The target is a DUF4369 domain-containing protein from Bacteroidota.

Target sequence: MKKFAMLFCTALSVCCAYSQINFTGYLTDEKNDKLKDVTINVYDQNELISTEIVSKKFSYDLSVNTYYTLELVKDGFFTKRIAISTFGAKNSTEPFLFAVEMLMKQQGKDNLDTDFPSALIEYQKNKQCFSYNASYAKNIKKEQEEVLVNQNK

Starting minibinder sequence: EEEEEEFGLKKKNFPLGSVEGVYMLRASPKYRRAIAVLFDKVFDKDDDEDEEDKELEKLVKKFLDALKKGDKKKIAKLLKIMLKKYKKYVEDQ

Here is the predicted structure of the unmutated complex.
């Protein structure tokens, strides 16, 4: 007996497929034109788990019960970070579709702090769907305004 | 307004508050599928393939513009058109 190690690998692959939610994004600029050659770095909490150059569209199957950050980078554009919390999401949650608008840097104006996510997408149990966290968006906008005032002294 | 409810454009299903540059494409399940299929057709192709693709691209750009402006009447009108196009694709299968 024998070669049972090969069987274990196959079984593990099947088990991993049950706990993922699809997130599909469509990449545009401010004129709603499709963007090419966008680098997307995917972080699971603080760990970089994927780097990929995509054009026009991206799709990720993200595991439930963790925290992701998507970092979208393109030359001449402000880096955009999108936080996605999958905590509390059910296995049967429908795919989340969204459009992402990237902002082109203006000549001489690149003060925008992009280190923190500009949006938090989370599962809302009372609505049984993913949605934006409105309080987070408001707080981040307030923080950005304070940074800009301090830099323009 | 009744069309807005039929298409799932109530505020809980279609948040109008802006999150800078991130727009949910959420509607009722049947419109969500139509959105996914038509957006994929536009975003999977390179530009200028044929005249029908150009018309679909214009439709998707108008829809995105309406989302950004929060124009609920235009969103509902465009969703109806998108659902018609999606049904033709399913019907041809």
């Amino acid at each position: 007996m024998k070669k049972f190690a090969m069987l274990f690998c196959t079984a593990l692959s099947v088990c991993c497929a049950y706990s993922q939610i699809n997130f599909t994004g469509y990449l545009t600029d401010e004129k709603n034109d499709k963007l090419k050659d966008v680098t997307i770095n995917v972080y699971d909490q603080n760990e970089l788990i994927s780097t990929e150059i995509v054009s026009k569209k991206f799709s990720y199957d993200l595991s439930v019960n963790t925290y992701y950050t998507l970092e979208l980078v393109k030359d001449g554009f402000f880096t955009k970070r999108i936080a996605i919390s999958t905590f509390g999401a059910k296995n049967s949650t429908e795919p989340f579709l969204f459009a992402v608008e990237m902002l082109m840097k203006q000549q001489g104006k690149d003060n925008l702090d992009t280190d923190f996510p500009s949006a938090l997408i989370e599962y809302q149990k009372n609505k049984q769907c993913f949605s934006y966290n409105a309080s987070y968006a408001k707080n981040i906008k307030k923080e950005q305004e304070e940074v800009l005032v301090n830099q323009n002294k | 307004e009744e069309e807005e409810e039929e298409f799932g454009l109530k505020k809980k299903n279609f948040p109008l508050g802006s999150v800078e540059g991130v727009y949910m494409l959420r509607a009722s399940p049947k419109y969500r599928r139509a959105i996914a299929v038509l957006f994929d057709k536009v975003f999977d192709k390179d530009d200028d393939e044929d005249e029908e693709d150009k018309e679909l691209e214009k439709l998707v750009k108008k829809f995105l513009d309406a989302l950004k402006k929060g124009d609920k009447k235009k969103i509902a009108k465009l969703l109806k058109i998108m659902l018609k196009k999606y049904k033709k694709y399913v019907e041809d299968q």

All structures and binding effects described here are predicted rather than measured, and they could be mistaken.

## Mutant 1: L64H

The L64H mutant is predicted to bind the target far less avidly than the reference, the best design so far, which here is the starting sequence. In the binder's third helix, L64 rests against target N32. Histidine keeps that contact, adds a hydrogen bond to it, and also reaches target T28 and A99. The extra contacts do not explain the loss, although partly burying a polar ring may cost more than they return. L64 is retained.

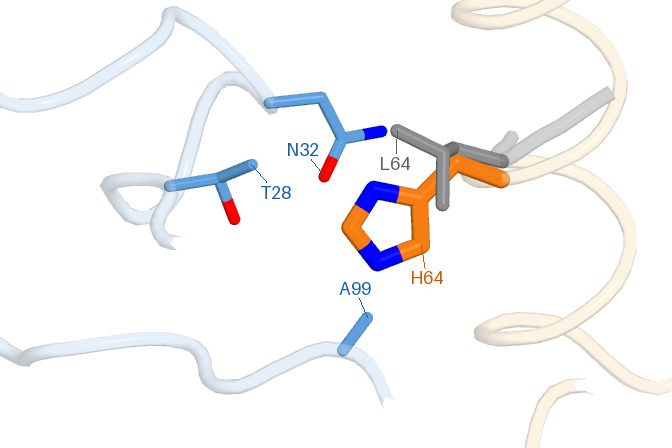
L64H beside target T28, N32 and A99, with the old side chain in gray, the new one in orange and target residues in blue. In every panel, a dashed line is a polar contact in that particular model; the description keeps to bonds found in a majority of the models.

## Mutant 2: F39H

With F39H, the predicted interaction is essentially undisturbed. F39, in the binder's second helix, lies against target Y26, and histidine does the same. A flat ring of either kind appears to serve here, despite the difference in polarity. The change is not carried forward.

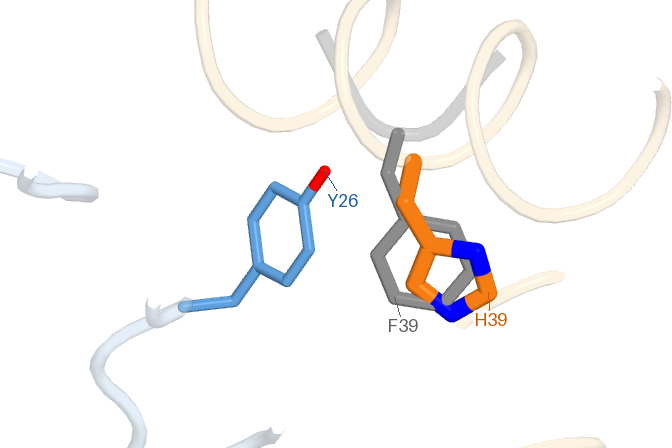
F39H shown with target Y26.

## Mutant 3: E57R

Should E57R be made, recognition of the target is expected to continue much as before. E57, in the binder's third helix, forms a salt bridge with target K34, whereas arginine finds no lasting partner. The bridge from binder R32 to target E94 also disappears, while binder K12 meets target K127. Tolerance of a charge reversal suggests that the E57 bridge contributes little, as is common for charge pairs exposed to water. The reference stands.

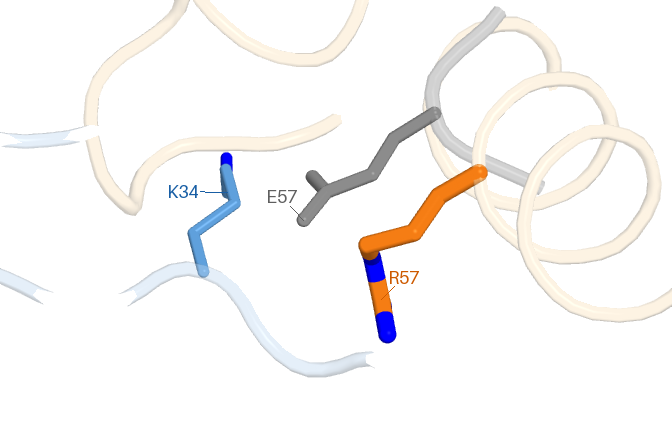
E57R shown with target K34.

## Mutant 4: L25H

Upon L25H, the complex is predicted to form less readily. L25 lies just beyond the binder's first strand, with its side chain against target Y26, L97 and F98 and its backbone hydrogen-bonded to that of L97. Histidine instead touches target F96 and bonds to the backbone of P95.

The binder shifts, and its residues 20, 21 and 22 lose contacts with target K80, E101 and I82, respectively. The penalty may owe more to this displacement than to the histidine itself. L25 is kept.

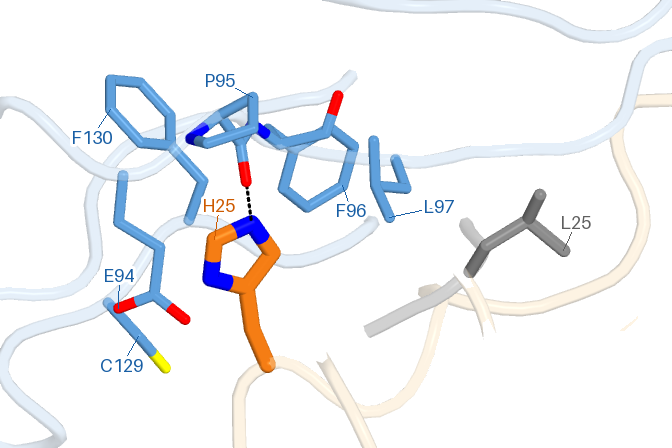
L25H with target E94, P95, F96, L97, C129 and F130, the old binder being laid onto the new pose.

## Mutant 5: K68S

The K68S mutant should, by prediction, bind about as well as the reference. From the binder's third helix, K68 hydrogen-bonds to target N32 and forms a salt bridge with target E101. The short serine keeps neither link, while binder Y23 gains contact with target A99. The lysine's bonds may barely repay the cost of immobilizing its long, flexible side chain. The reference is unchanged.

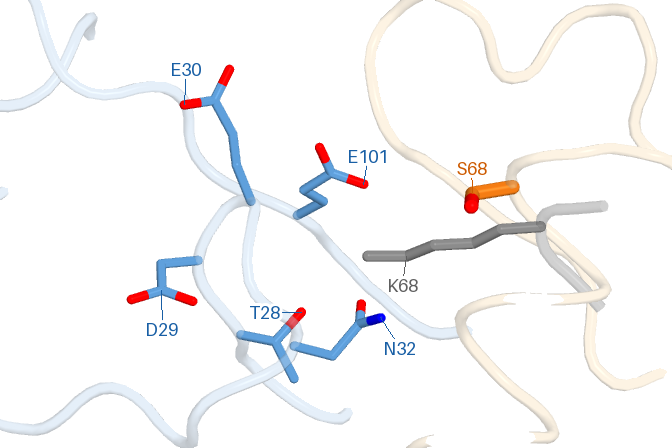
K68S shown with target T28, D29, E30, N32 and E101.

## Mutant 6: D65Y

D65Y leaves the modelled interaction much as it was. D65, also in the binder's third helix, only grazes target N32, and tyrosine does no more. A large aromatic side chain generally helps when it has a surface to cover, and this one seems to find none. The change is set aside.

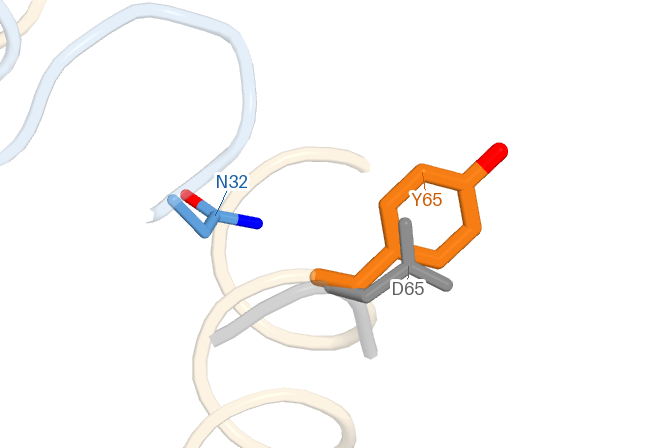
D65Y shown with target N32.

## Mutant 7: E20G

If E20G is made, recognition of the target is predicted to improve. E20 sits in the loop leading into the binder's first strand and hydrogen-bonds to target K80 through its backbone. Glycine preserves that bond, and the neighboring binder V19 now settles against I140 in a target helix.

The glutamate side chain has no steady partner to lose. Removing it plausibly lets the loop fit more closely, since glycine takes little room and allows backbone angles that other residues disfavor. This mutant becomes the reference.

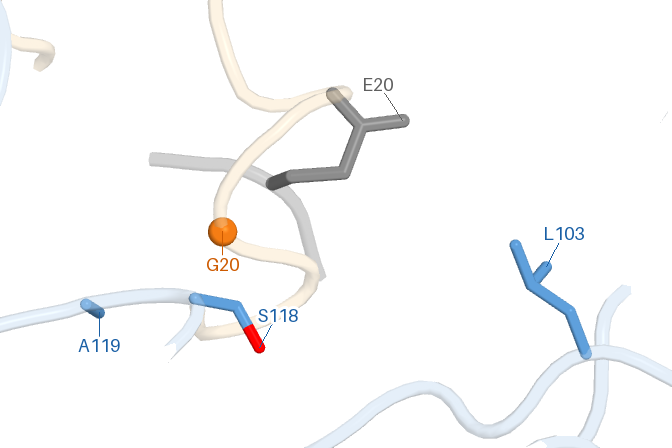
E20G shown with target L103, S118 and A119.

## Mutant 8: Y23T

Upon Y23T, the complex is expected to form more readily than with the E20G reference. Position 23 lies in the binder's first strand and pairs, backbone to backbone, with target A99 both before and after the change.

The differences arise elsewhere. Binder G17 gains a backbone hydrogen bond to target Y132, and binder V19 gains contact with target Y132 and A137. Meanwhile, binder R26, D47 and K68 lose polar links to target F130, K34 and D29, respectively. Threonine is compact and well suited to strands, so it may preserve the pairing while letting the preceding loop lie closer. E20G+Y23T becomes the reference.

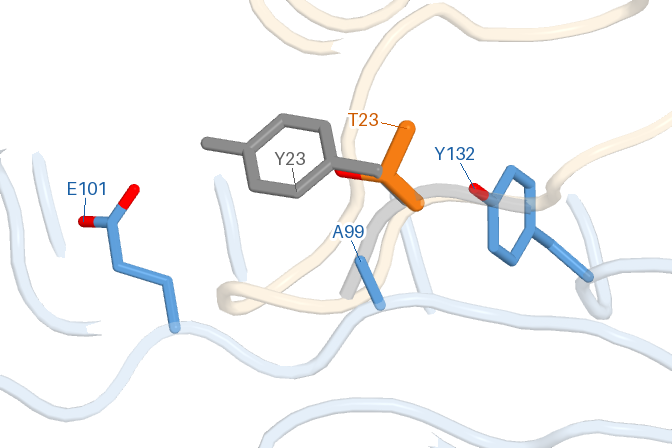
Y23T shown with target A99, E101 and Y132.

## Mutant 9: G21A

The G21A mutant is predicted to bind far less avidly than the reference. G21, just before the binder's first strand, pairs with the backbone of target E101, and alanine retains this pairing. The preceding loop, however, loses its hold: binder G17 no longer bonds to target Y132, G20 no longer bonds to target S118, and V19 leaves target A137. Even a methyl group seems to crowd this site or restrict a bend that the loop needs. G21 stays.

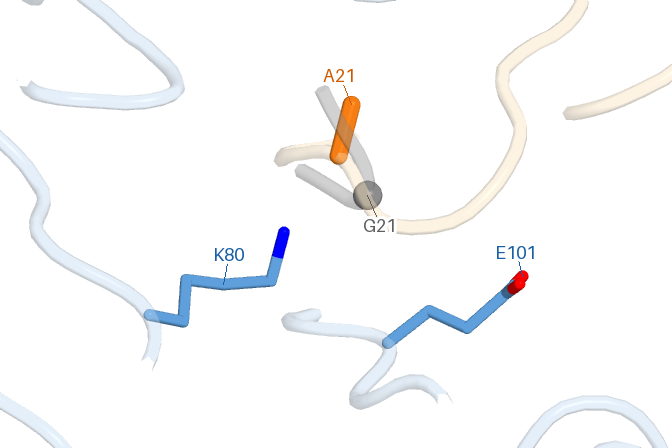
G21A shown with target K80 and E101.

## Mutant 10: P15S

With P15S, the computed interaction is little affected. P15, earlier in the same binder loop, merely brushes target S131, and serine makes no persistent contact. Proline restricts the backbone much more than serine does, so that stiffness appears unnecessary here. The reference remains E20G+Y23T.

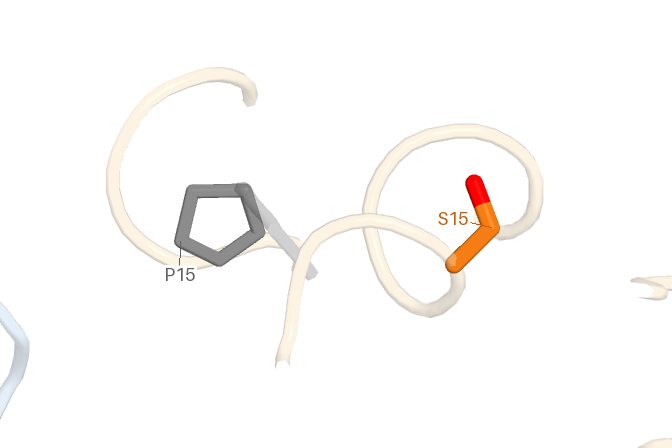
P15S, with the old binder laid onto the new pose and no target residue near enough to draw.

## Mutant 11: S18A

Should S18A be made, predicted recognition of the target stays about the same. In this binder loop position, both serine and alanine make only glancing contact with target Y132. Binder F14 gains contact with target C129, without evident benefit. The serine hydroxyl seems dispensable, but its removal offers no advantage and is not adopted.

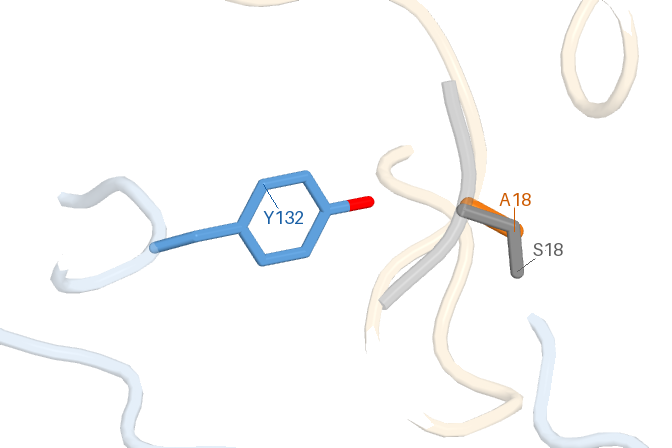
S18A shown with target Y132.

## Mutant 12: T23V

Upon T23V, the complex forms less readily in the prediction. Valine maintains the binder strand's backbone pairing with target A99. Binder L64 loses contact with A99, while binder N13, I35 and K68 gain contacts with target K127, L97 and E101, respectively.

These shifts do not clearly explain the result. Valine closely matches threonine in shape but has a methyl in place of the hydroxyl, so small size and branching are apparently not enough. Together with the tyrosine result, this suggests a preference for a side chain that is both compact and polar. T23 is retained.

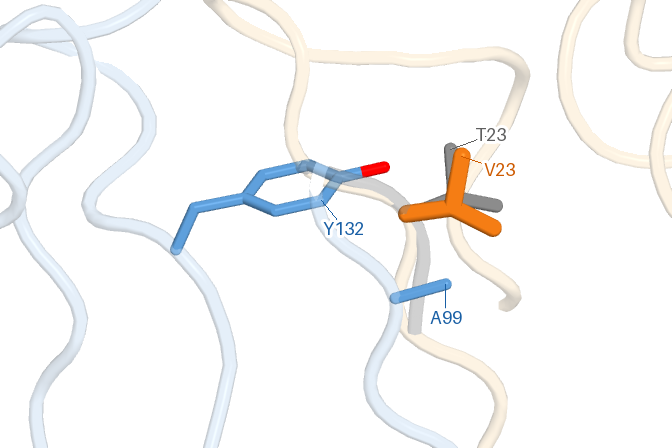
T23V shown with target A99 and Y132.

## Mutant 13: K12W

The K12W mutant is expected to bind much as the reference does. K12, in a binder loop, scarcely reaches target K127, and tryptophan establishes no stable contact. As at position 65, added aromatic bulk at the fringe of the interface seems to achieve little. K12 stays.

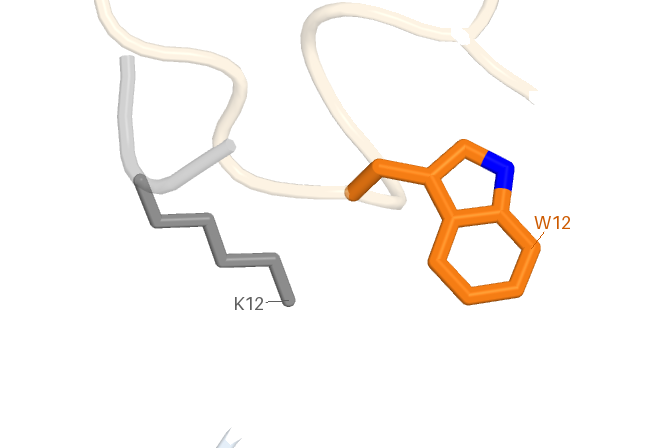
K12W, with the old binder laid onto the new pose and no target residue within drawing range.

## Mutant 14: L25H

When L25H is made in the E20G+Y23T reference, the predicted interaction is largely undisturbed. Histidine gives up the leucine's contacts with target Y26, L97 and F98, including the backbone pairing with L97, and holds no others steadily. However, binder M24 gains contact with target F98 and I121, and binder F14 with target S131.

The same change is unfavorable in the starting sequence, where the binder shifts. Here the neighbors may compensate, and the remodelled loop may help hold the binder in place. The effect of a change can thus depend on its background. L25 is kept.

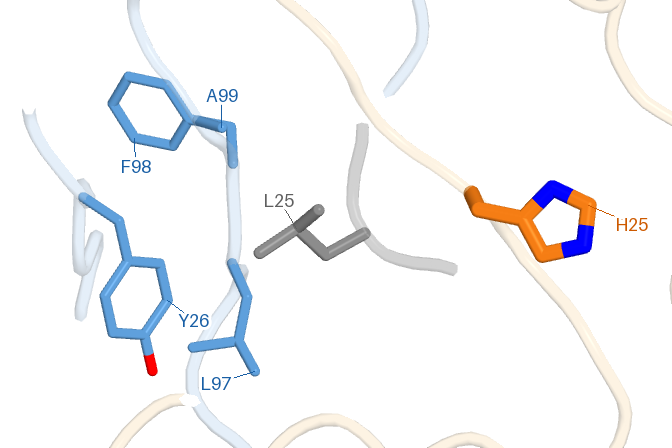
L25H shown with target Y26, L97, F98 and A99.

## Mutant 15: K61S

If K61S is made, recognition of the target is expected to continue almost unaltered. K61, in the binder's third helix, leans on target N32 and forms a salt bridge with target D33. Serine gives up the bridge but hydrogen-bonds to N32, as binder D65 now does too. One set of polar contacts appears to substitute for another, and the change is not adopted.

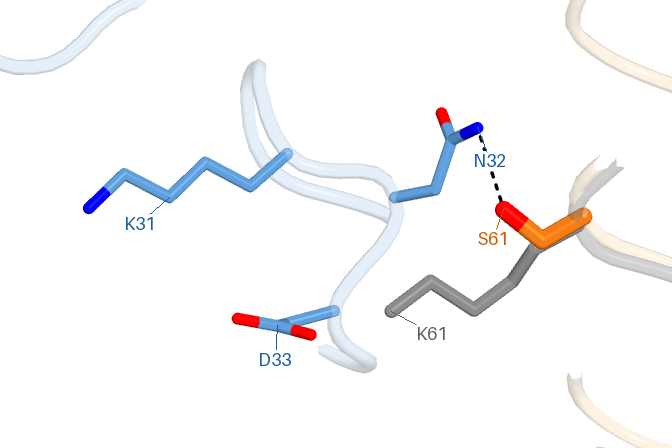
K61S shown with target K31, N32 and D33.

## The final design

The best design overall is E20G+Y23T, which is predicted to bind far better than the starting sequence and has a confidently modelled interface.

Final sequence: EEEEEEFGLKKKNFPLGSVGGVTMLRASPKYRRAIAVLFDKVFDKDDDEDEEDKELEKLVKKFLDALKKGDKKKIAKLLKIMLKKYKKYVEDQ

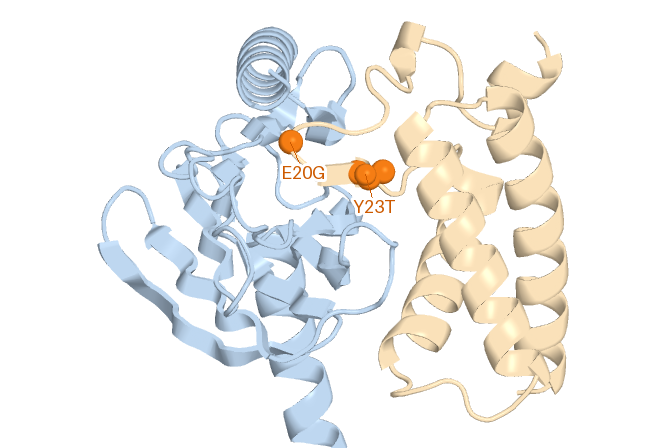
The whole final complex, with the target in pale blue, the binder in pale orange and side chains that differ from the start as orange spheres.

## What this target wants from a binder

The predictions favor a short binder strand and its flanking loops laid along the target's strands, with binder G21, T23 and L25 pairing with the backbone of target E101, A99 and L97. Glycine is preferred at 20 and 21, and the compact, polar threonine at 23. Nonpolar side chains lie around them: V19 against target A119, Y132 and A137, V22 against target I82, F98, A119 and Y132, and M24 against target F96, S131 and Y132. These three positions are not varied, so their importance is inferred from contacts alone.

The binder's helices extend the interface. Position 39 accepts phenylalanine or histidine against target Y26, which the untested F43 also covers, and position 64 favors leucine beside target N32 and A99. Acidic D40, D44 and D46, also untested, pair with target K56 and K57, whereas the salt bridges from binder positions 57, 61 and 68 appear individually dispensable.

The predictions argue most strongly against alanine at 21 and histidine at 64. They also disfavor valine or tyrosine at 23 and glutamate at 20, and make histidine at 25 a risk that depends on the surrounding sequence. Large aromatics at the peripheral positions 12 and 65 bring no predicted gain.